# Antibody variants against PRD domain protein EF_0829/AHA_3910

The target, the bacterial PRD domain protein EF_0829/AHA_3910: MQLEDRLMILKEAGQIDEEVFTNVNKIIFMMKEEYNIELTEENGAMLVTHLSIALQRIKKGEIINQLDKEIFSQVKDNKFYKISEDIVNNIENLINVLIPFNEKVYIVMHLCALLEK

The starting antibody Fv, with heavy (HC) and light (LC) chains each numbered sequentially: VH: QVQLQQSGPRLVRPSQTLSLTCAISGDSITNRFSTVSWIRQSPSRGLEWLGRTRYIGSLKNDYAVSVKSRITVNPDTSRNQFTLQLNSVTPEDTALYYCARRAVVRVGDTWTRRFYWGQGTLVTVSS VL: QSALTQPASVSGSPGQSITISCTGTSSNIGGFNRVNWYQQHPDKAPKVLLYEVSKRPSGVSSRFSGSKSGNTASLTISGLQAEDQADYHCSSLQEPEGRVFGGGTKLTVL

Folding the sequences together gives this model.
């Protein structure tokens, strides 16, 4: 299964709409072009799925619950934390969406895990 | 201080292979957060991207569709350089050839971008 | 034909502000916030003035600013100086071709 298939399944299942589908594809392209990160099903399925669902939540105006303090502590201490924040800031700029802090932390967590591989 | 130094011949005959070298000092060609591109410029076509090399666990090339069948970029990690080869050249390949580097770098608590260009190599393809 | 359209030439007097346009489509400028501007003096390599529409690399004067509206990006040079006389290029991210360039604009300082 390819990441493209994963995104199509999420859209056909009604978990993301066309705008989120388009934006995630732009993000995948941007990560390849600007950070030399080529996302695949093997390395990126969890990041792409989480990002897709988070962007749909943000679009719906849904508030996520309080951030898990233990997760934030671990993420903050990761050596890839600062570059992962930069990637999220570029995602916001790319798609013109403000990502709430609690959503950023989980996206950063997935980016840190990706960059450690 | 990062610098890109280009070398290679200025005159190439039609049907031969154009070969240009870009040597990088001050940073490694295996830097994960940098990309080296080959770009050429001519009066008739303007700036034209030919390809890039990036490190994603290994050095990987991507080429422009217009030249993909004729182009090869050969990295040399021991010399920290790239060699561009363009086969079967025609007079339409006459251009000023550049290598260029884009890097994502940390400055203090922020991340920024730095850009470096070689000096350019004018290559004329004619009989 | 260039994927992005720039005016062939613009001119201005020292101290004035000038603006150079770069027009594309929803598949490049309109769809991304990833426009670069380059300055190129005669017989020199291009130099990146702006990236991501409006960001200046280290060492680039604040006289250079950028903006985007719809499918058109703009480079503004304030306080025009003689050394600003050069060719100016734009580029944009575009799916799937990566990055596409404009045809260039020659700026003459009178």
């Amino acid at each position: 299964m390819q990441l493209e298939d994963r995104l199509m399944i999420l859209k056909e299942a009604g978990q993301i709409d066309e705008e989120v589908f388009t934006n995630v594809n732009k993000i995948i392209f941007m990560m390849k072009e600007e950070y030399n990160i080529e996302l695949t099903e093997e390395n990126g399925a969890m990041l792409v799925t989480h990002l897709s669902i988070a962007l749909q939540r943000i679009k719906k105006g849904e508030i996520i619950n309080q951030l898990d303090k233990e997760i934030f502590s671990q993420v903050k201490d990761n050596k890839f934390y600062k570059i992962s924040e930069d990637i999220v800031n570029n995602i916001e700029n790319l798609i013109n969406v403000l990502i709430p802090f609690n959503e950023k932390v989980y996206i950063v967590m997935h980016l840190c895990a990706l960059l450690e591989k | 201080q990062v610098q890109l130094q280009q070398s290679g011949p200025r005159l190439v005959r039609p049907s031969q292979t154009l070969s240009l070298t870009c040597a990088i000092s001050g940073d490694s060609i295996t830097n994960r957060f940098s990309t080296v591109s080959w770009i050429r410029q001519s009066p008739s076509r303007g700036l034209e991207w030919l390809g890039r090399t990036r490190y994603i666990g290994s050095l990987k090339n991507d080429y422009a569709v217009s030249v993909k069948s004729r182009i090869t970029v050969n990295p040399d990690t021991s010399r920290n350089q790239f060699t561009l080869q363009l086969n079967s050249v025609t007079p339409e390949d006459t251009a000023l050839y550049y290598c260029a580097r884009r890097a994502v770098v940390r400055v203090g608590d922020t991340w920024t971008r730095r850009f470096y260009w070689g000096q350019g190599t004018l290559v004329t393809v004619s009989s | 034909q260039s994927a992005l359209t720039q005016p062939a030439s613009v001119s201005g007097s020292p101290g004035q502000s000038i603006t150079i346009s770069c027009t594309g489509t929803s598949s490049n400028i309109g769809g991304f916030n990833r426009v670069n501007w380059y300055q190129q003096h005669p017989d020199k390599a291009p130099k990146v003035l702006l990236y991501e529409v409006s960001k200046r690399p280290s060492g680039v004067s604040s006289r250079f600013s950028g903006s985007k509206s719809g499918n058109t990006a703009s480079l503004t040079i304030s306080g025009l100086q003689a050394e600003d006389q050069a060719d100016y290029h734009c580029s944009s991210l575009q799916e799937p071709e990566g990055r596409v360039f404009g045809g260039g604009t020659k700026l003459t300082v009178l």

All structures and binding outcomes described here were predicted computationally, not measured.

## The HC loops

The first round swapped HC arginine 54 to asparagine, HC isoleucine 56 to threonine and LC glycine 98 to valine. Arg54 had salt-bridged target Glu38 and rested against Lys32 and Asn36. Ile56 had touched target Asn36, and Gly98 had grazed target Phe29 and Glu33. The predicted consequence was preserved binding, and the starting design stayed. Asn54 still met Asn36, Thr56 had no steady partner, and Val98 reached Glu33. A new salt bridge from HC Asp62 to target Lys32 may have offset the lost one.

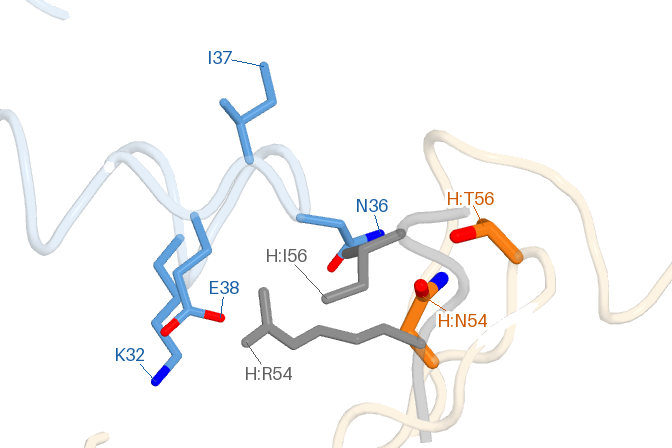
HC arginine 54 to asparagine and isoleucine 56 to threonine, with old side chains gray, new ones orange, and target Lys32, Asn36 and Glu38 blue. In every panel, a dashed line is a polar contact in that particular model; a bond that most other predictions lack is treated as absent in the text.

Next came HC arginine 102 to lysine. This CDR-H3 arginine had lain against target Glu34 and hydrogen-bonded to its backbone. Relative to the best design so far, predicted affinity fell, and the swap was dropped. The variant could not be placed reliably. Lysine retained the charge, so arginine's reach or flat guanidinium group probably mattered.

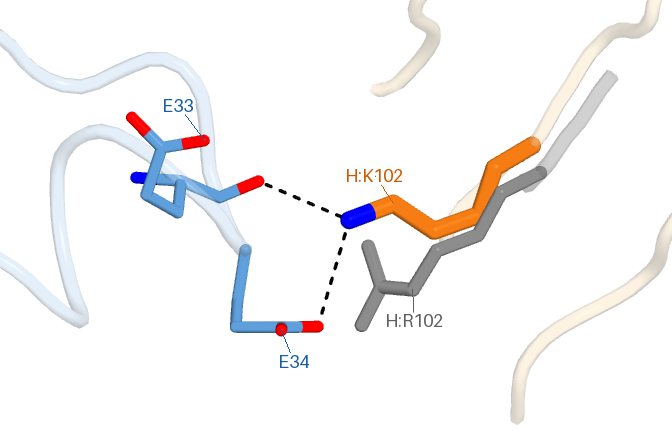
HC arginine 102 to lysine, near target Glu33 and Glu34.

The third round swapped HC tryptophan 111 to tyrosine. The tryptophan had covered Lys82, Ile83 and Asp86 on a target helix, hydrogen-bonding to the Lys82 backbone. The modelled verdict was favorable, and Tyr111 was carried forward. It covered the same residues without that bond, while HC Val104 gained contact with target Tyr35. The smaller ring perhaps let the loop settle closer.

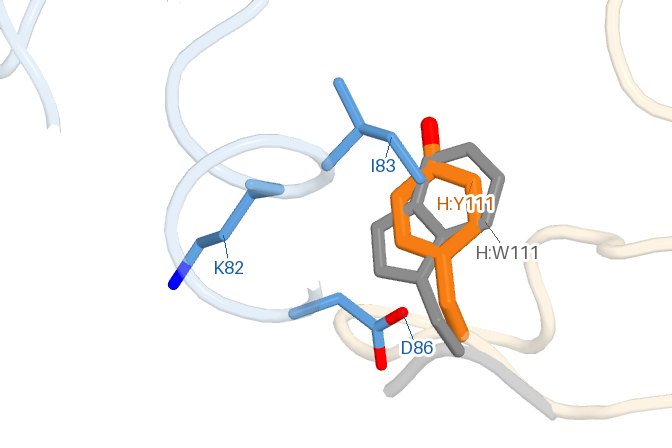
HC tryptophan 111 to tyrosine, near target Lys82, Ile83 and Asp86.

HC arginine 54 to phenylalanine followed. Besides contacting target Asn36 and Glu38, the arginine had bonded to the backbone of the like-charged Lys32. Predicted binding was preserved, and the swap was not kept. Phe54 touched only Asn36, and HC Lys60 also lost its Glu38 bridge. Relief of repulsion near Lys32 may have balanced these losses.

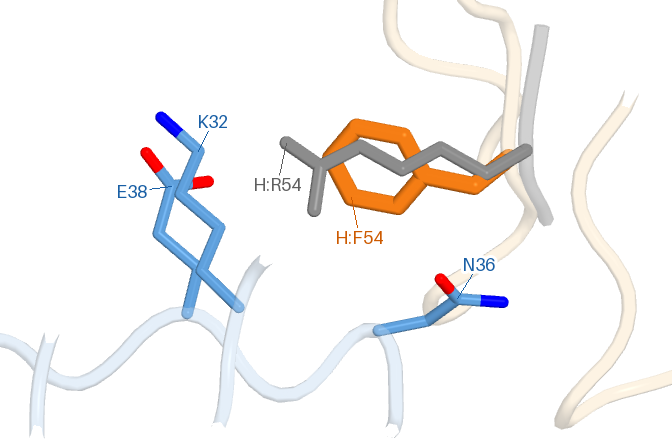
HC arginine 54 to phenylalanine, near target Lys32, Asn36 and Glu38.

## CDR-L1 and the HC contacts

The fifth round combined HC phenylalanine 33 to threonine, HC arginine 54 to glutamate and LC phenylalanine 32 to glutamine. Phe33 had touched target Ile83, Arg54 had bridged target Glu38, and Phe32 had nestled against target Lys26, Phe29 and Leu94. Predicted affinity fell sharply, and the set was discarded. No dependable bound structure emerged. Removing aromatic rings from hydrophobic patches was a plausible cause, as was putting an acid near Glu38, but neither was isolated.

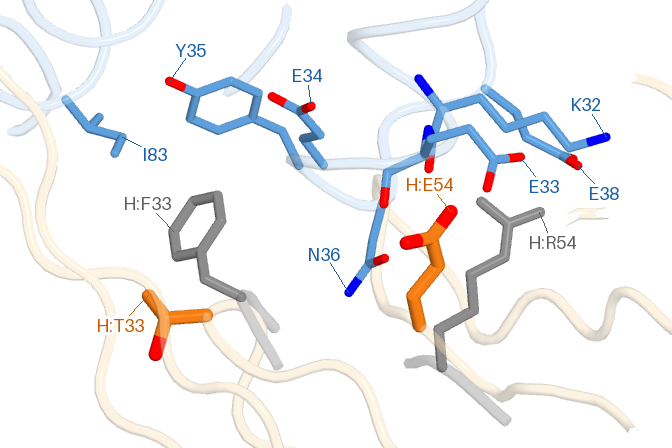
HC phenylalanine 33 to threonine and arginine 54 to glutamate, overlaid on the earlier pose near target Asn36, Glu38 and Ile83.

LC glycine 31 to alanine altered a residue whose backbone had hydrogen-bonded to target Lys26. The computed verdict was neutral, so glycine stayed. The bond survived, presumably because it needed no side chain.

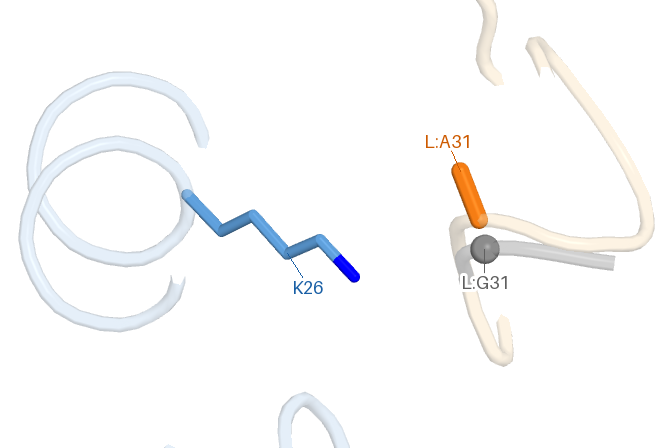
LC glycine 31 to alanine, near target Lys26.

The seventh round swapped HC arginine 106 to lysine, tyrosine 111 to glycine and arginine 113 to lysine. Arg106 had touched target Lys82, Tyr111 had covered that same helix, and Arg113 had hydrogen-bonded to target Tyr35 and bridged Asp86. The predicted consequence was greatly weakened binding, and none was kept. Gly111 made no steady contact, and both lysines merely brushed the target. CDR-H3 had apparently lost packing and polar anchors together, though each swap's share was unknown.

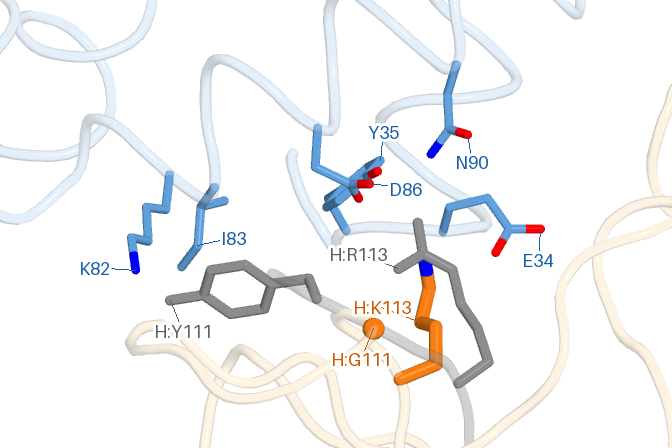
HC arginine 113 to lysine and tyrosine 111 to glycine, near target Tyr35, Lys82, Ile83 and Asp86.

## The LC loops along the target's Phe29 helix

LC leucine 93 to valine shortened a CDR-L3 side chain that had rested on target Phe29 and Glu33. Predicted affinity barely moved, and leucine stayed. Val93 touched only Phe29, suggesting that this hydrophobic contact was the more useful one.

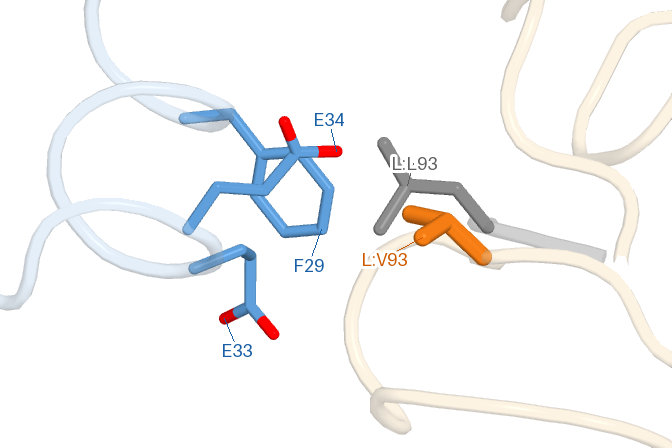
LC leucine 93 to valine, near target Phe29, Glu33 and Glu34.

The ninth round swapped LC arginine 34 to phenylalanine. The arginine had salt-bridged target Glu34, touched Leu94 and hydrogen-bonded to Asn90 and Asn93. The modelled verdict was strongly favorable, and Phe34 joined the best design so far. Its ring lay against target Met30, Glu34 and Asn90, while HC Arg102 and LC Arg99 formed bridges to Glu34. The swap likely added nonpolar burial while other arginines satisfied the acid. Polar contacts can be worth less than they appear, because forming them means giving up bonds to water.

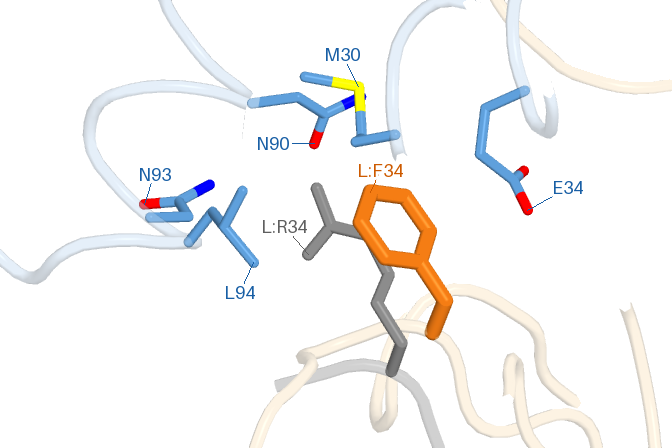
LC arginine 34 to phenylalanine, near target Met30, Glu34 and Asn90.

LC leucine 93 to histidine revisited the contact with target Phe29 and Glu33. The predicted consequence was much weaker binding, so leucine remained. The variant's placement was too uncertain to show contacts. Since valine had been tolerated, the site probably suited an aliphatic group better than a polar ring.

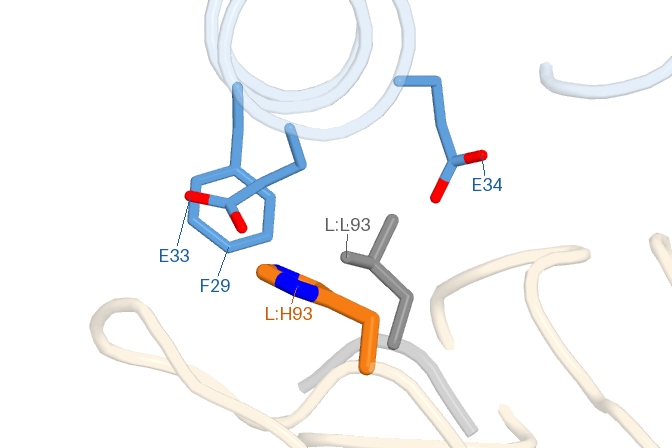
LC leucine 93 to histidine, overlaid on the earlier pose near target Phe29 and Glu33.

Then came LC glycine 98 to glutamine, where glycine had skimmed target Phe29 and Glu33. Computed affinity dropped steeply, and the swap was rejected. Gln98 found no lasting partner, LC Gly31 lost its bond to target Lys26, and HC Arg54 switched from target Glu38 to Glu33. A long polar side chain may have shifted the interface, whereas the shorter valine had been tolerated in an earlier combination.

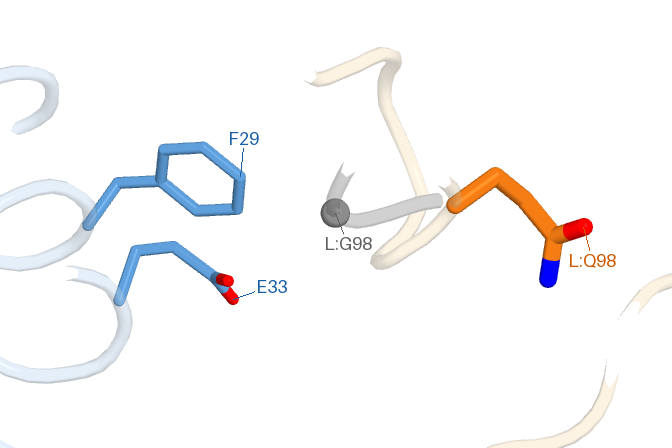
LC glycine 98 to glutamine, near target Phe29 and Glu33.

## CDR-H2 and the LC contacts

HC isoleucine 56 to aspartate replaced a side chain that had leaned on target Asn36. The predicted verdict was neutral, and isoleucine stayed. Asp56 sat near the like-charged target Glu38, and some polar contacts elsewhere disappeared. The contacts did not explain why this cost so little.

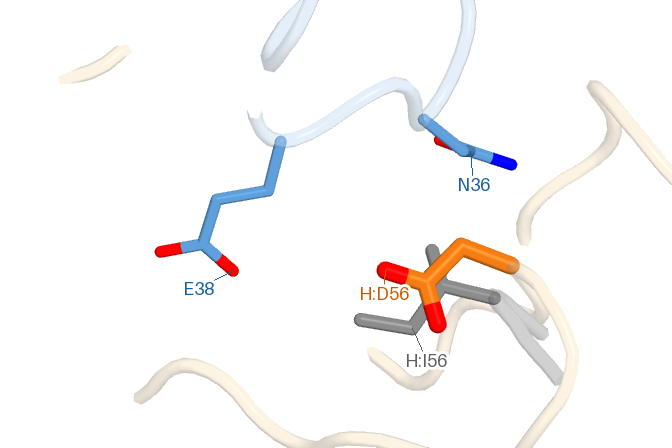
HC isoleucine 56 to aspartate, near target Asn36 and Glu38.

The thirteenth round swapped HC arginine 52 to lysine. The arginine had bridged target Glu33, close to Lys32. Modelled binding was preserved, and the swap was not adopted. Lys52 kept the bridge, so positive charge seemed sufficient here.

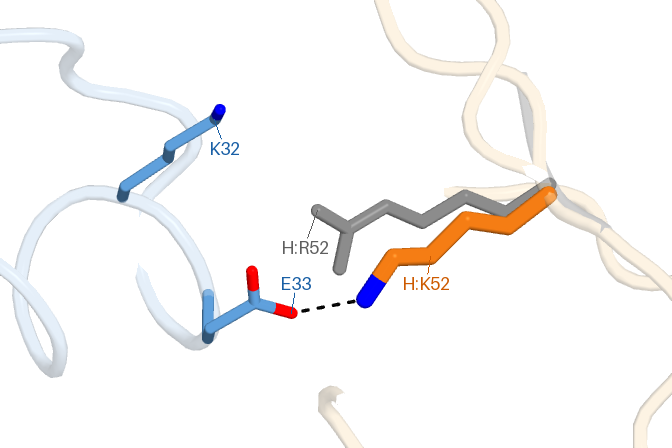
HC arginine 52 to lysine, near target Lys32 and Glu33.

The next round combined HC arginine 54 to phenylalanine, LC leucine 93 to histidine and LC glycine 98 to aspartate. Arg54 had contacted target Lys32, Asn36 and Glu38, while both LC residues had faced target Phe29 and Glu33. Predicted affinity was far lower, and the set was dropped. The complex could not be modelled with confidence. His93, damaging alone, could have sufficed, though Asp98 might also have repelled Glu33.

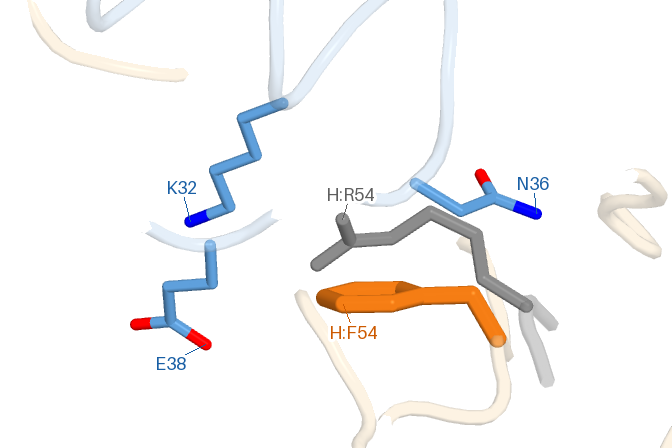
HC arginine 54 to phenylalanine, near target Lys32, Asn36 and Glu38.

The fifteenth round swapped HC tyrosine 55 to threonine, HC isoleucine 56 to aspartate and LC phenylalanine 32 to tyrosine. Ile56 had touched target Asn36, Tyr55 had grazed it, and Phe32 had covered target Lys26, Phe29 and Leu94. The computed verdict was favorable, and all three were kept. Tyr32 retained the ring's partners, Thr55 and Asp56 only brushed Asn36, and HC Arg52 settled against target Glu33. These contacts did not clearly explain the gain, and no single swap could be credited.

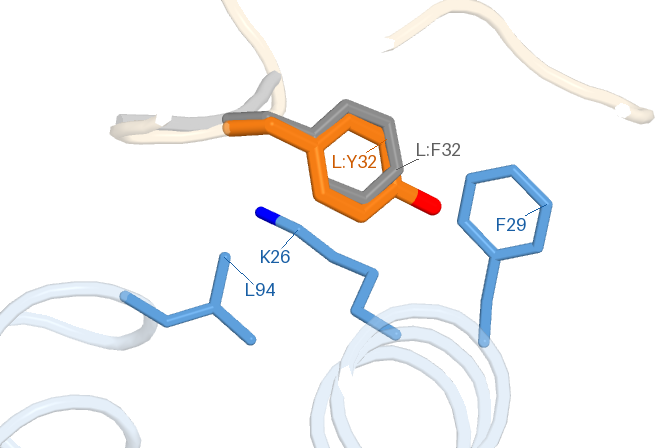
LC phenylalanine 32 to tyrosine, near target Lys26, Phe29 and Leu94.

## The whole interface

The best design overall carried HC Thr55, Asp56 and Tyr111 with LC Tyr32 and Phe34, and was predicted to bind far better than the start.

Its sequence: VH: QVQLQQSGPRLVRPSQTLSLTCAISGDSITNRFSTVSWIRQSPSRGLEWLGRTRTDGSLKNDYAVSVKSRITVNPDTSRNQFTLQLNSVTPEDTALYYCARRAVVRVGDTYTRRFYWGQGTLVTVSS VL: QSALTQPASVSGSPGQSITISCTGTSSNIGGYNFVNWYQQHPDKAPKVLLYEVSKRPSGVSSRFSGSKSGNTASLTISGLQAEDQADYHCSSLQEPEGRVFGGGTKLTVL

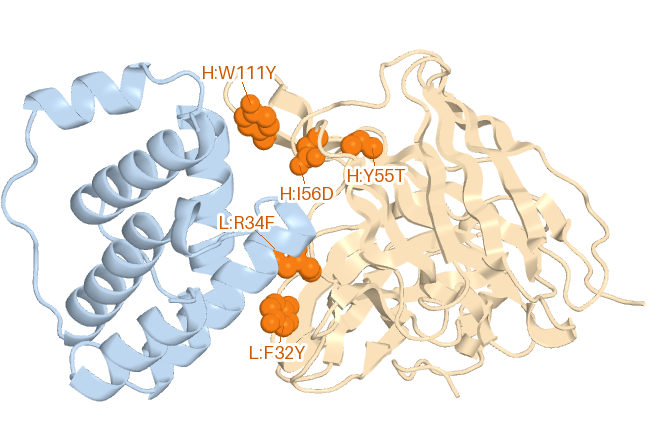
The final complex, with the target pale blue, the binder pale orange, and side chains differing from the start as orange spheres.

The predictions favored aromatic rings against the target's helices: LC Phe34 on Met30, HC Tyr111 on Lys82, Ile83 and Asp86, and, less certainly, rings at LC 32 and HC 33. They also favored an aliphatic residue at LC 93, arginine at HC 102 and probably arginine at HC 113. HC 52 accepted lysine, while HC 54 and 56 tolerated varied chemistry. The changes to avoid were histidine at LC 93, glutamine at LC 98, lysine at HC 102, and combinations that stripped rings from the helices.